# Minibinder edits against a Paenibacillus HAD-superfamily hydrolase

The target is a 2-haloacid dehalogenase/putative hydrolase of the HAD superfamily from Paenibacillus, possibly a single domain of it.

Target sequence: MPFLEWLRREGIRSYILSNIDTYDVQSAASYHGIEVDGIITSESVRAYKPRPEMFYQALALSGLAADEIIHIGDSLKSDIQGAQNAGIAAVWLNRLNKMRKNEVQPDYTCSNLLEVRSLFI

Starting binder: LRRLLERGFRRVSLPLKVKVTDEEIERIKNLPDEYFEATPEEVEDILEEIAEDQEDFRQLGLDDPNNPYYYLDVVEIRQ

In silico complex, binder last:
């Protein structure tokens, strides 16, 4: 996982925020050898993105201000709108070159993870 | 353009998505329950997102009908 490995080398902690049940997220992470600093799920906070509960939990666990975390996601509604409504900057990862059909304005748009990494450096 | 590290970003959050089971889909269809709140519109949006993710996995070559963990949408796609 080159991007996650790069984050770790840079001292940037990572959190999974998923609308999938905890067991399934943990099982998939274990199967693929995905290493992150925390996993927050819709099941664990009893709410789905774009509701703010997962984003608030990420802020609480990190102990950081909202302007010190950035959310990367492929869903304009659940990821981008959800993060921004919680005061968190959002990167839209648009791998399939989809049309932006609503009024959601991502803070950044990238088509791949190399472009996302370039935002940091 | 200010670099994210210079702006003080120290944490990243990202999704992880895998194949959602029929059991989980049925549970979502029956929300809200005693512990898990959702409006009917929110339920519809969640189910639409699940269906869209499955199509995205297929287009990205991340689907295997015999392996639910092959259906992976993390920030990284395996190279």

All structures here, and all verdicts on whether an edit strengthens, weakens or maintains binding, are computed rather than measured.

## The strand and the loops

The first mutant is R11L+F36Y. In the binder's strand, Arg11 lies against target Tyr15, Leu64, Ile69 and the like-charged Arg13, while loop residue Phe36 rests on target Ser42, Glu43 and Arg46 through Tyr48. The pair is expected to help and becomes the template, the base for further edits. Leu11 keeps the same neighbors without the repulsion, and Tyr36 keeps most of the old ring's contacts. Charge relief is a plausible cause, though neither edit is tested alone.

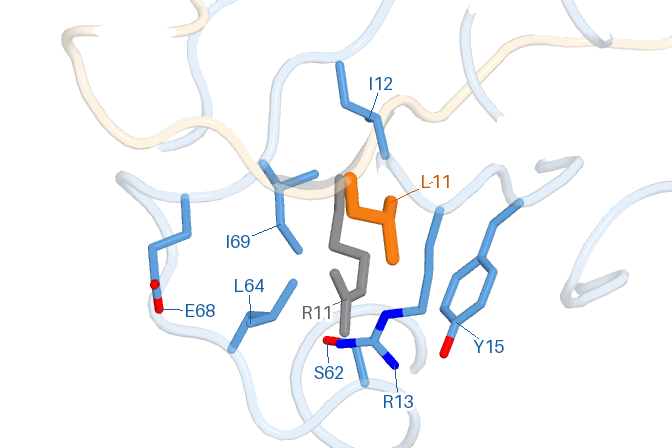
R11L, with the old side chain gray, the new one orange and target residues, including Arg13, Tyr15, Leu64 and Ile69, blue. These views use one predicted model apiece and draw its polar contacts as dashes; only those that persist from model to model count as bonds in the text.

L72K+Q79H alters the binder's tail, where Leu72 touches target Ala28 and His32 and Gln79 has no lasting partner. This is expected to help, so the template now carries these edits too. Lys72 only grazes His32 and His79 stays free, while binder Leu16 and Tyr70 gain contact with target Ala28. The tail may settle differently, but the contacts offer no clear explanation.

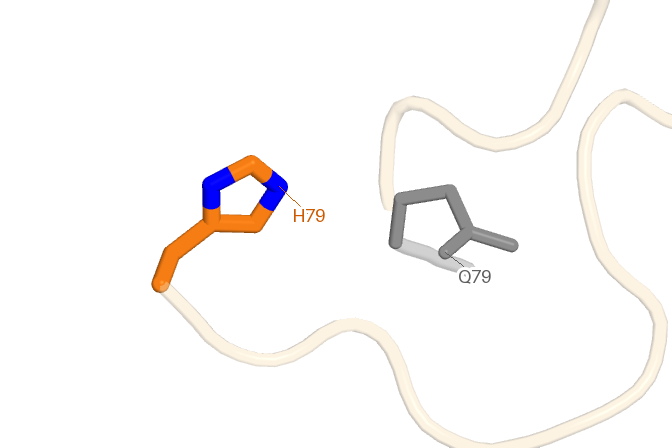
Q79H, with the old binder overlaid on the new pose and no target residue near enough to draw.

## The strand and its surroundings

In L11Y+E52R, binder Leu11 starts among target Arg13, Tyr15, Leu64 and Ile69, and Glu52, in the second helix, forms a salt bridge with target Lys98. The mutant is expected to hurt and is dropped. Tyr11 keeps those contacts and adds target Ser62, but Arg52 sets a positive charge beside Lys98, the likelier cost.

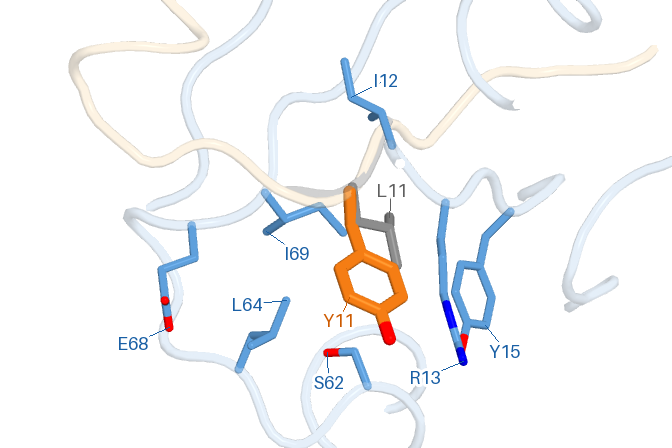
L11Y beside target Arg13, Tyr15, Ser62, Leu64 and Ile69.

Next comes S13D+Y36F. The binder's strand residue Ser13 touches target Leu17 and hydrogen-bonds to His71; in the template, Tyr36 hydrogen-bonds to target Asp21 and the Glu43 backbone. These edits are expected to hurt badly. Asp13 still bonds to His71, but nearby backbone bonds to target Leu17 and Ser18 vanish, and Phe36 lacks the tyrosine's hydrogen bonds. Since the starting design also has Phe36, a charge crowded into the strand is the stronger suspect.

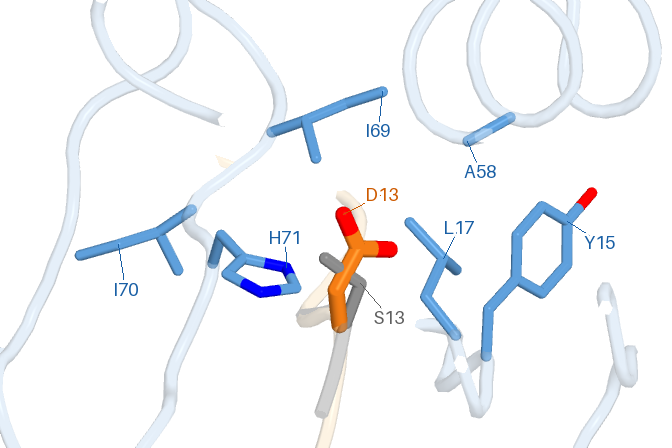
S13D among target Tyr15, Leu17, Ile69 and His71.

V12L+V18M enlarges binder Val12, a strand residue against target Leu7, Ile72 and Phe120, and Val18, a loop residue against Ile20, Asp24 and Ala28. The template stands, as this is expected to hurt. Leu12 adds target Phe3 and Ile70 and Met18 keeps the same partners, yet binder Leu16 loses target Ala28 and Ala29. Extra bulk may displace the neighboring chain.

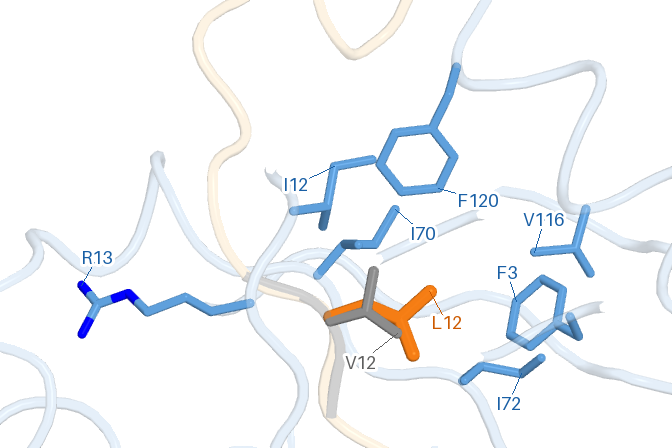
V12L near target Phe3, Ile70, Ile72 and Phe120.

## The chain ends and the helices

R2Q+E24L replaces binder Arg2, which brushes target Ser118 and Leu119, and first-helix Glu24, which sits near the like-charged target Asp21 and Asp24. The combination is expected to hurt. Gln2 has no stable partner, while Leu24 removes the repulsion and meets target Ile20. That looks favorable, so the contacts leave the result unexplained.

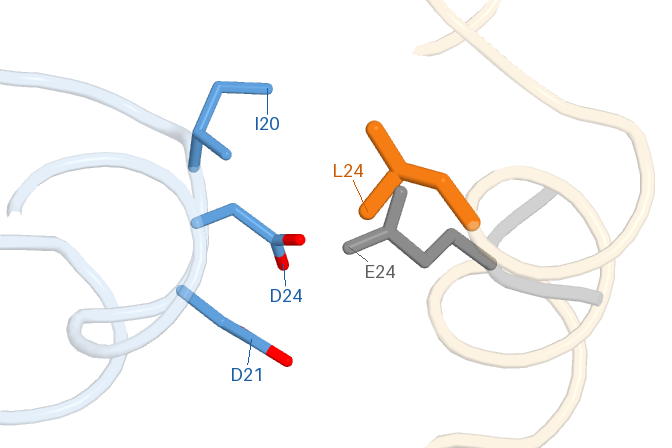
E24L next to target Ile20, Asp21 and Asp24.

R2L+Y70W changes the lightly engaged binder Arg2 again, along with Tyr70, whose ring lies on target helix residues Ser27, Ala28 and Tyr31. This too is expected to hurt. Neither new residue holds a contact, suggesting that tryptophan cannot take tyrosine's place on the helix.

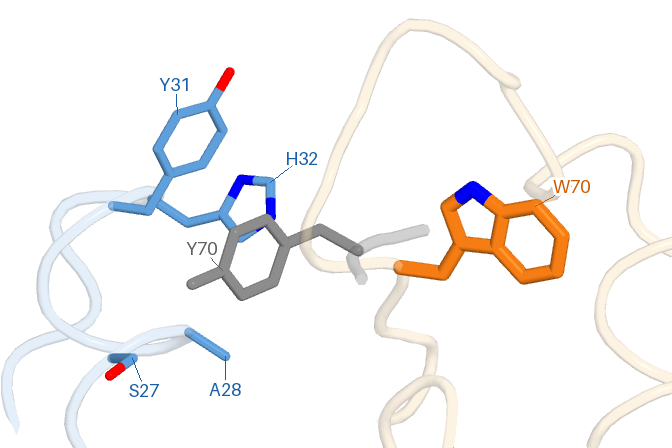
Y70W with target Ser27, Ala28, Tyr31 and His32.

Binder Phe9, just before the strand, covers target Asp67 through Ile70 and Ala89, and second-helix Asp45 forms a salt bridge with target Lys77. Editing them as F9L+D45E is expected to hurt. Leu9 reaches target Phe120 but gives up Asp67 and Ala89; Glu45 keeps the bridge with less close packing. A broad ring probably covers the position 9 patch better.

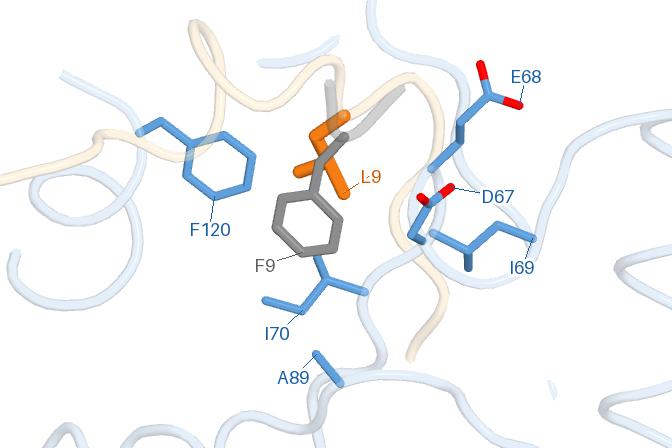
F9L beside target Asp67, Ile70, Ala89 and Phe120.

## Along the strand and the acidic patch

S13H+L31I edits binder Ser13, hydrogen-bonded to target His71, and loop residue Leu31, which touches target Tyr48. It is expected to hurt severely. Ile31 retains Tyr48. His13 spreads onto target Tyr15, Ala58 and Ile69, but, as with aspartate, the binder backbone's bond to His71 disappears. Both results suggest room for only a small side chain.

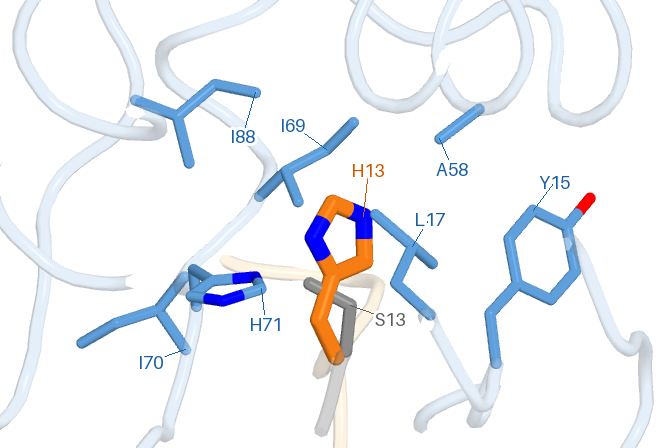
S13H among target Tyr15, Leu17, Ala58, Ile69 and His71.

F9K+D56N pairs binder Phe9, on the patch around target Ile70, with second-helix Asp56, which touches target Leu96 and bridges to Lys98 near the like-charged Asp74. These edits are expected to hurt. Lys9 bonds to the target's Asp67 backbone but leaves Ile69, Ile70 and Ala89, while Asn56 keeps Leu96 and trades its salt bridge for a hydrogen bond. Lost nonpolar cover and weaker charge pairing could both contribute.

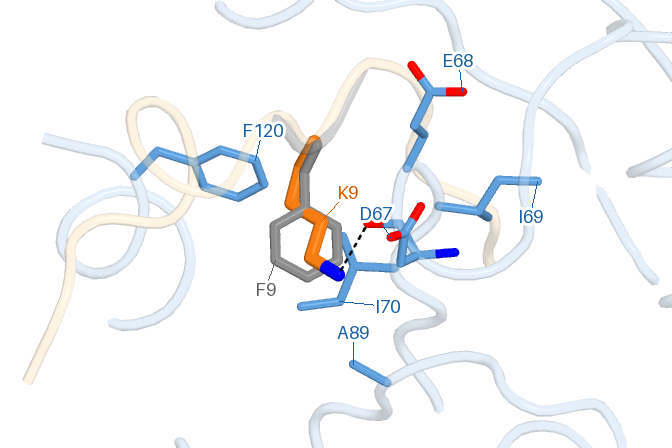
F9K near target Asp67, Glu68, Ile69 and Ile70.

In E24D+F57D, binder Glu24 faces target Asp21 and Asp24, whereas second-helix Phe57 has no regular target contact. The mutant is expected to hurt a great deal. The repulsion persists at position 24, position 57 still has no partner, and binder Tyr70 slips off target Ser27 and Ala28. The edited residues' contacts do not explain such a drop; Phe57 may support the binder's own fold.

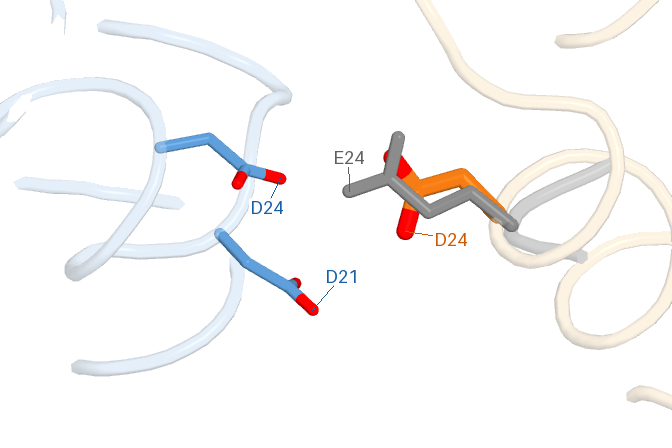
E24D facing target Asp21 and Asp24.

R10W+L16V edits the loops flanking the binder's strand. Arg10 has a salt bridge and a backbone bond to target Glu68, and Leu16 nestles against target Ile16, Val25, Ala28 and Ala29. The pair is expected to hurt substantially. Trp10 gains nonpolar contacts but loses those Glu68 bonds, and the shorter Val16 misses both alanines. Either loss could loosen the strand.

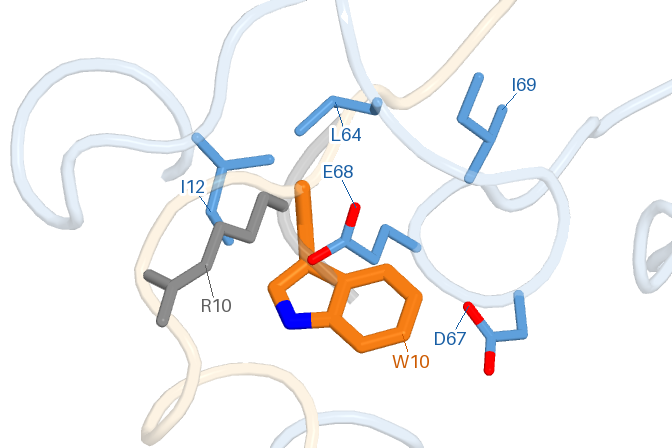
R10W beside target Ile12, Leu64, Asp67, Glu68 and Ile69.

## The outer loops and the second helix

Near the binder's ends, Leu4 sits among target Ile70, Tyr108, Leu119 and Phe120, and Glu76 touches target Leu113. L4T+E76K is expected to hurt sharply. Both new residues lose contact, and binder Arg3 and Leu5 also shed partners. Small, polar threonine probably cannot anchor the N-terminus in this hydrophobic site, although the charge reversal may contribute.

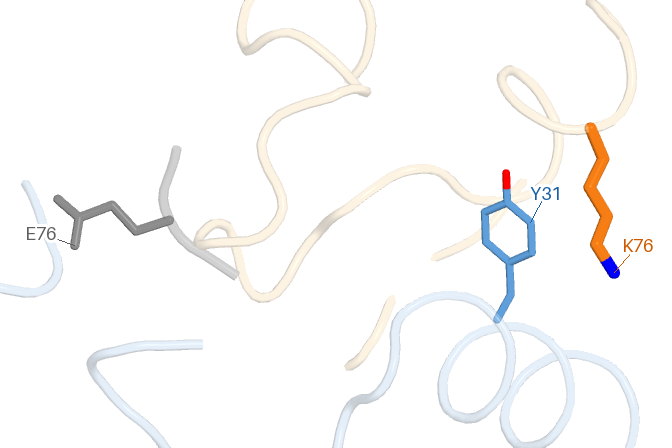
E76K, with the old binder overlaid on the new pose and target Tyr31 drawn.

V18R+Y70W revisits binder Val18, against target Ile20, Asp24 and Ala28, and Tyr70, against target Ser27, Ala28 and Tyr31. It is expected to hurt. Arg18 gains a salt bridge to Asp24 but leaves Ala28, and Trp70 again loses the helix. The new bridge apparently cannot offset the lost packing.

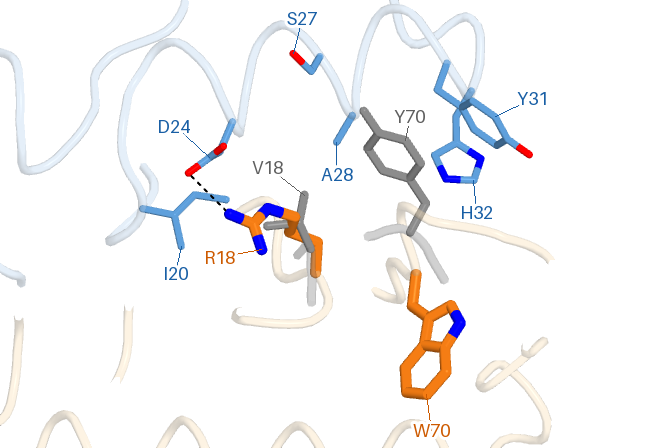
V18R and Y70W with target Ile20, Asp24, Ser27, Ala28 and Tyr31.

Y35H+E42P changes binder Tyr35, a loop residue that skims target Arg46, and Glu42, which bridges from the second helix to target Arg51. This mutant is expected to hurt as well. His35 remains marginal, while Pro42 loses the bridge and may distort the helix.

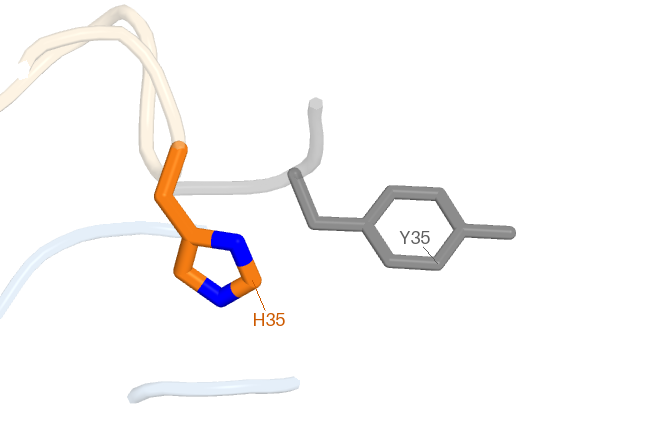
Y35H, with the old binder overlaid on the new pose and no target residue within drawing range.

Y36D+D56V replaces binder Tyr36, which spans target Ser42, Glu43, Arg46 and Tyr48 and bonds to Asp21, and binder Asp56, a partner of target Leu96 and Lys98. It is expected to hurt heavily. Asp36 keeps only Arg46, now through a salt bridge, and Val56 keeps only Leu96. Losing both the aromatic cover and the Lys98 pairing probably outweighs the new bridge.

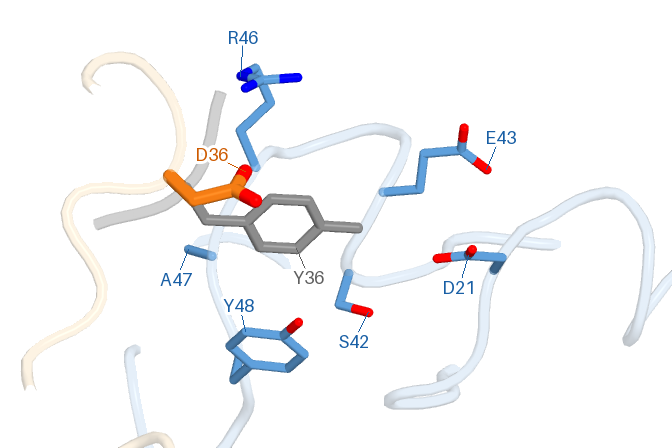
Y36D near target Asp21, Ser42, Glu43, Arg46 and Tyr48.

## The whole interface

The best design carries R11L+F36Y+L72K+Q79H. It has a confidently modelled interface and is predicted to bind better than the starting binder.

Final binder: LRRLLERGFRLVSLPLKVKVTDEEIERIKNLPDEYYEATPEEVEDILEEIAEDQEDFRQLGLDDPNNPYYYKDVVEIRH

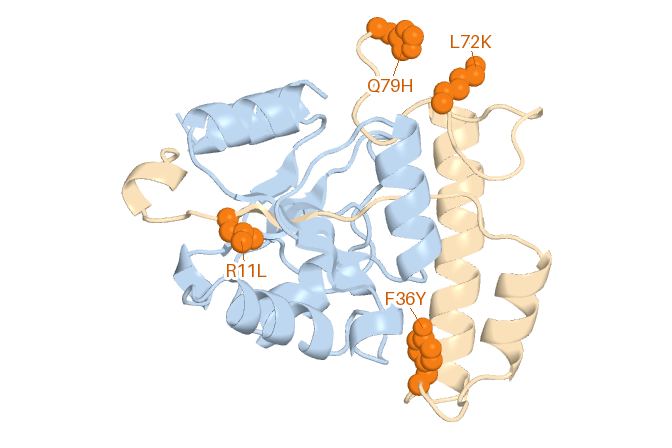
The final complex, with the target pale blue, the binder pale orange and side chains that differ from the start as orange spheres.

Since every mutant combines edits, preferences at single positions are inferences. The predictions favor a binder strand whose backbone pairs with the target along Arg13 to Leu17 and Glu68 to Ile72. It does best with an uncharged residue such as leucine at 11, compact valine at 12 and small serine at 13. Around it, the favored binder anchors are Leu4, Phe9, Leu16 and Val18, with Tyr36 on the target's Ser42 to Tyr48 stretch and Tyr70 on the helix bearing Ala28.

Complementary charges complete the modelled interface: binder Arg10 with target Glu68, binder Glu42 with target Arg51, binder Asp45 with target Lys77, and binder Glu52 and Asp56 with target Lys98. The predictions argue against bulk or charge at binder position 13, tryptophan at 70, shrinking the hydrophobic anchors, and trading broad packing for an isolated salt bridge.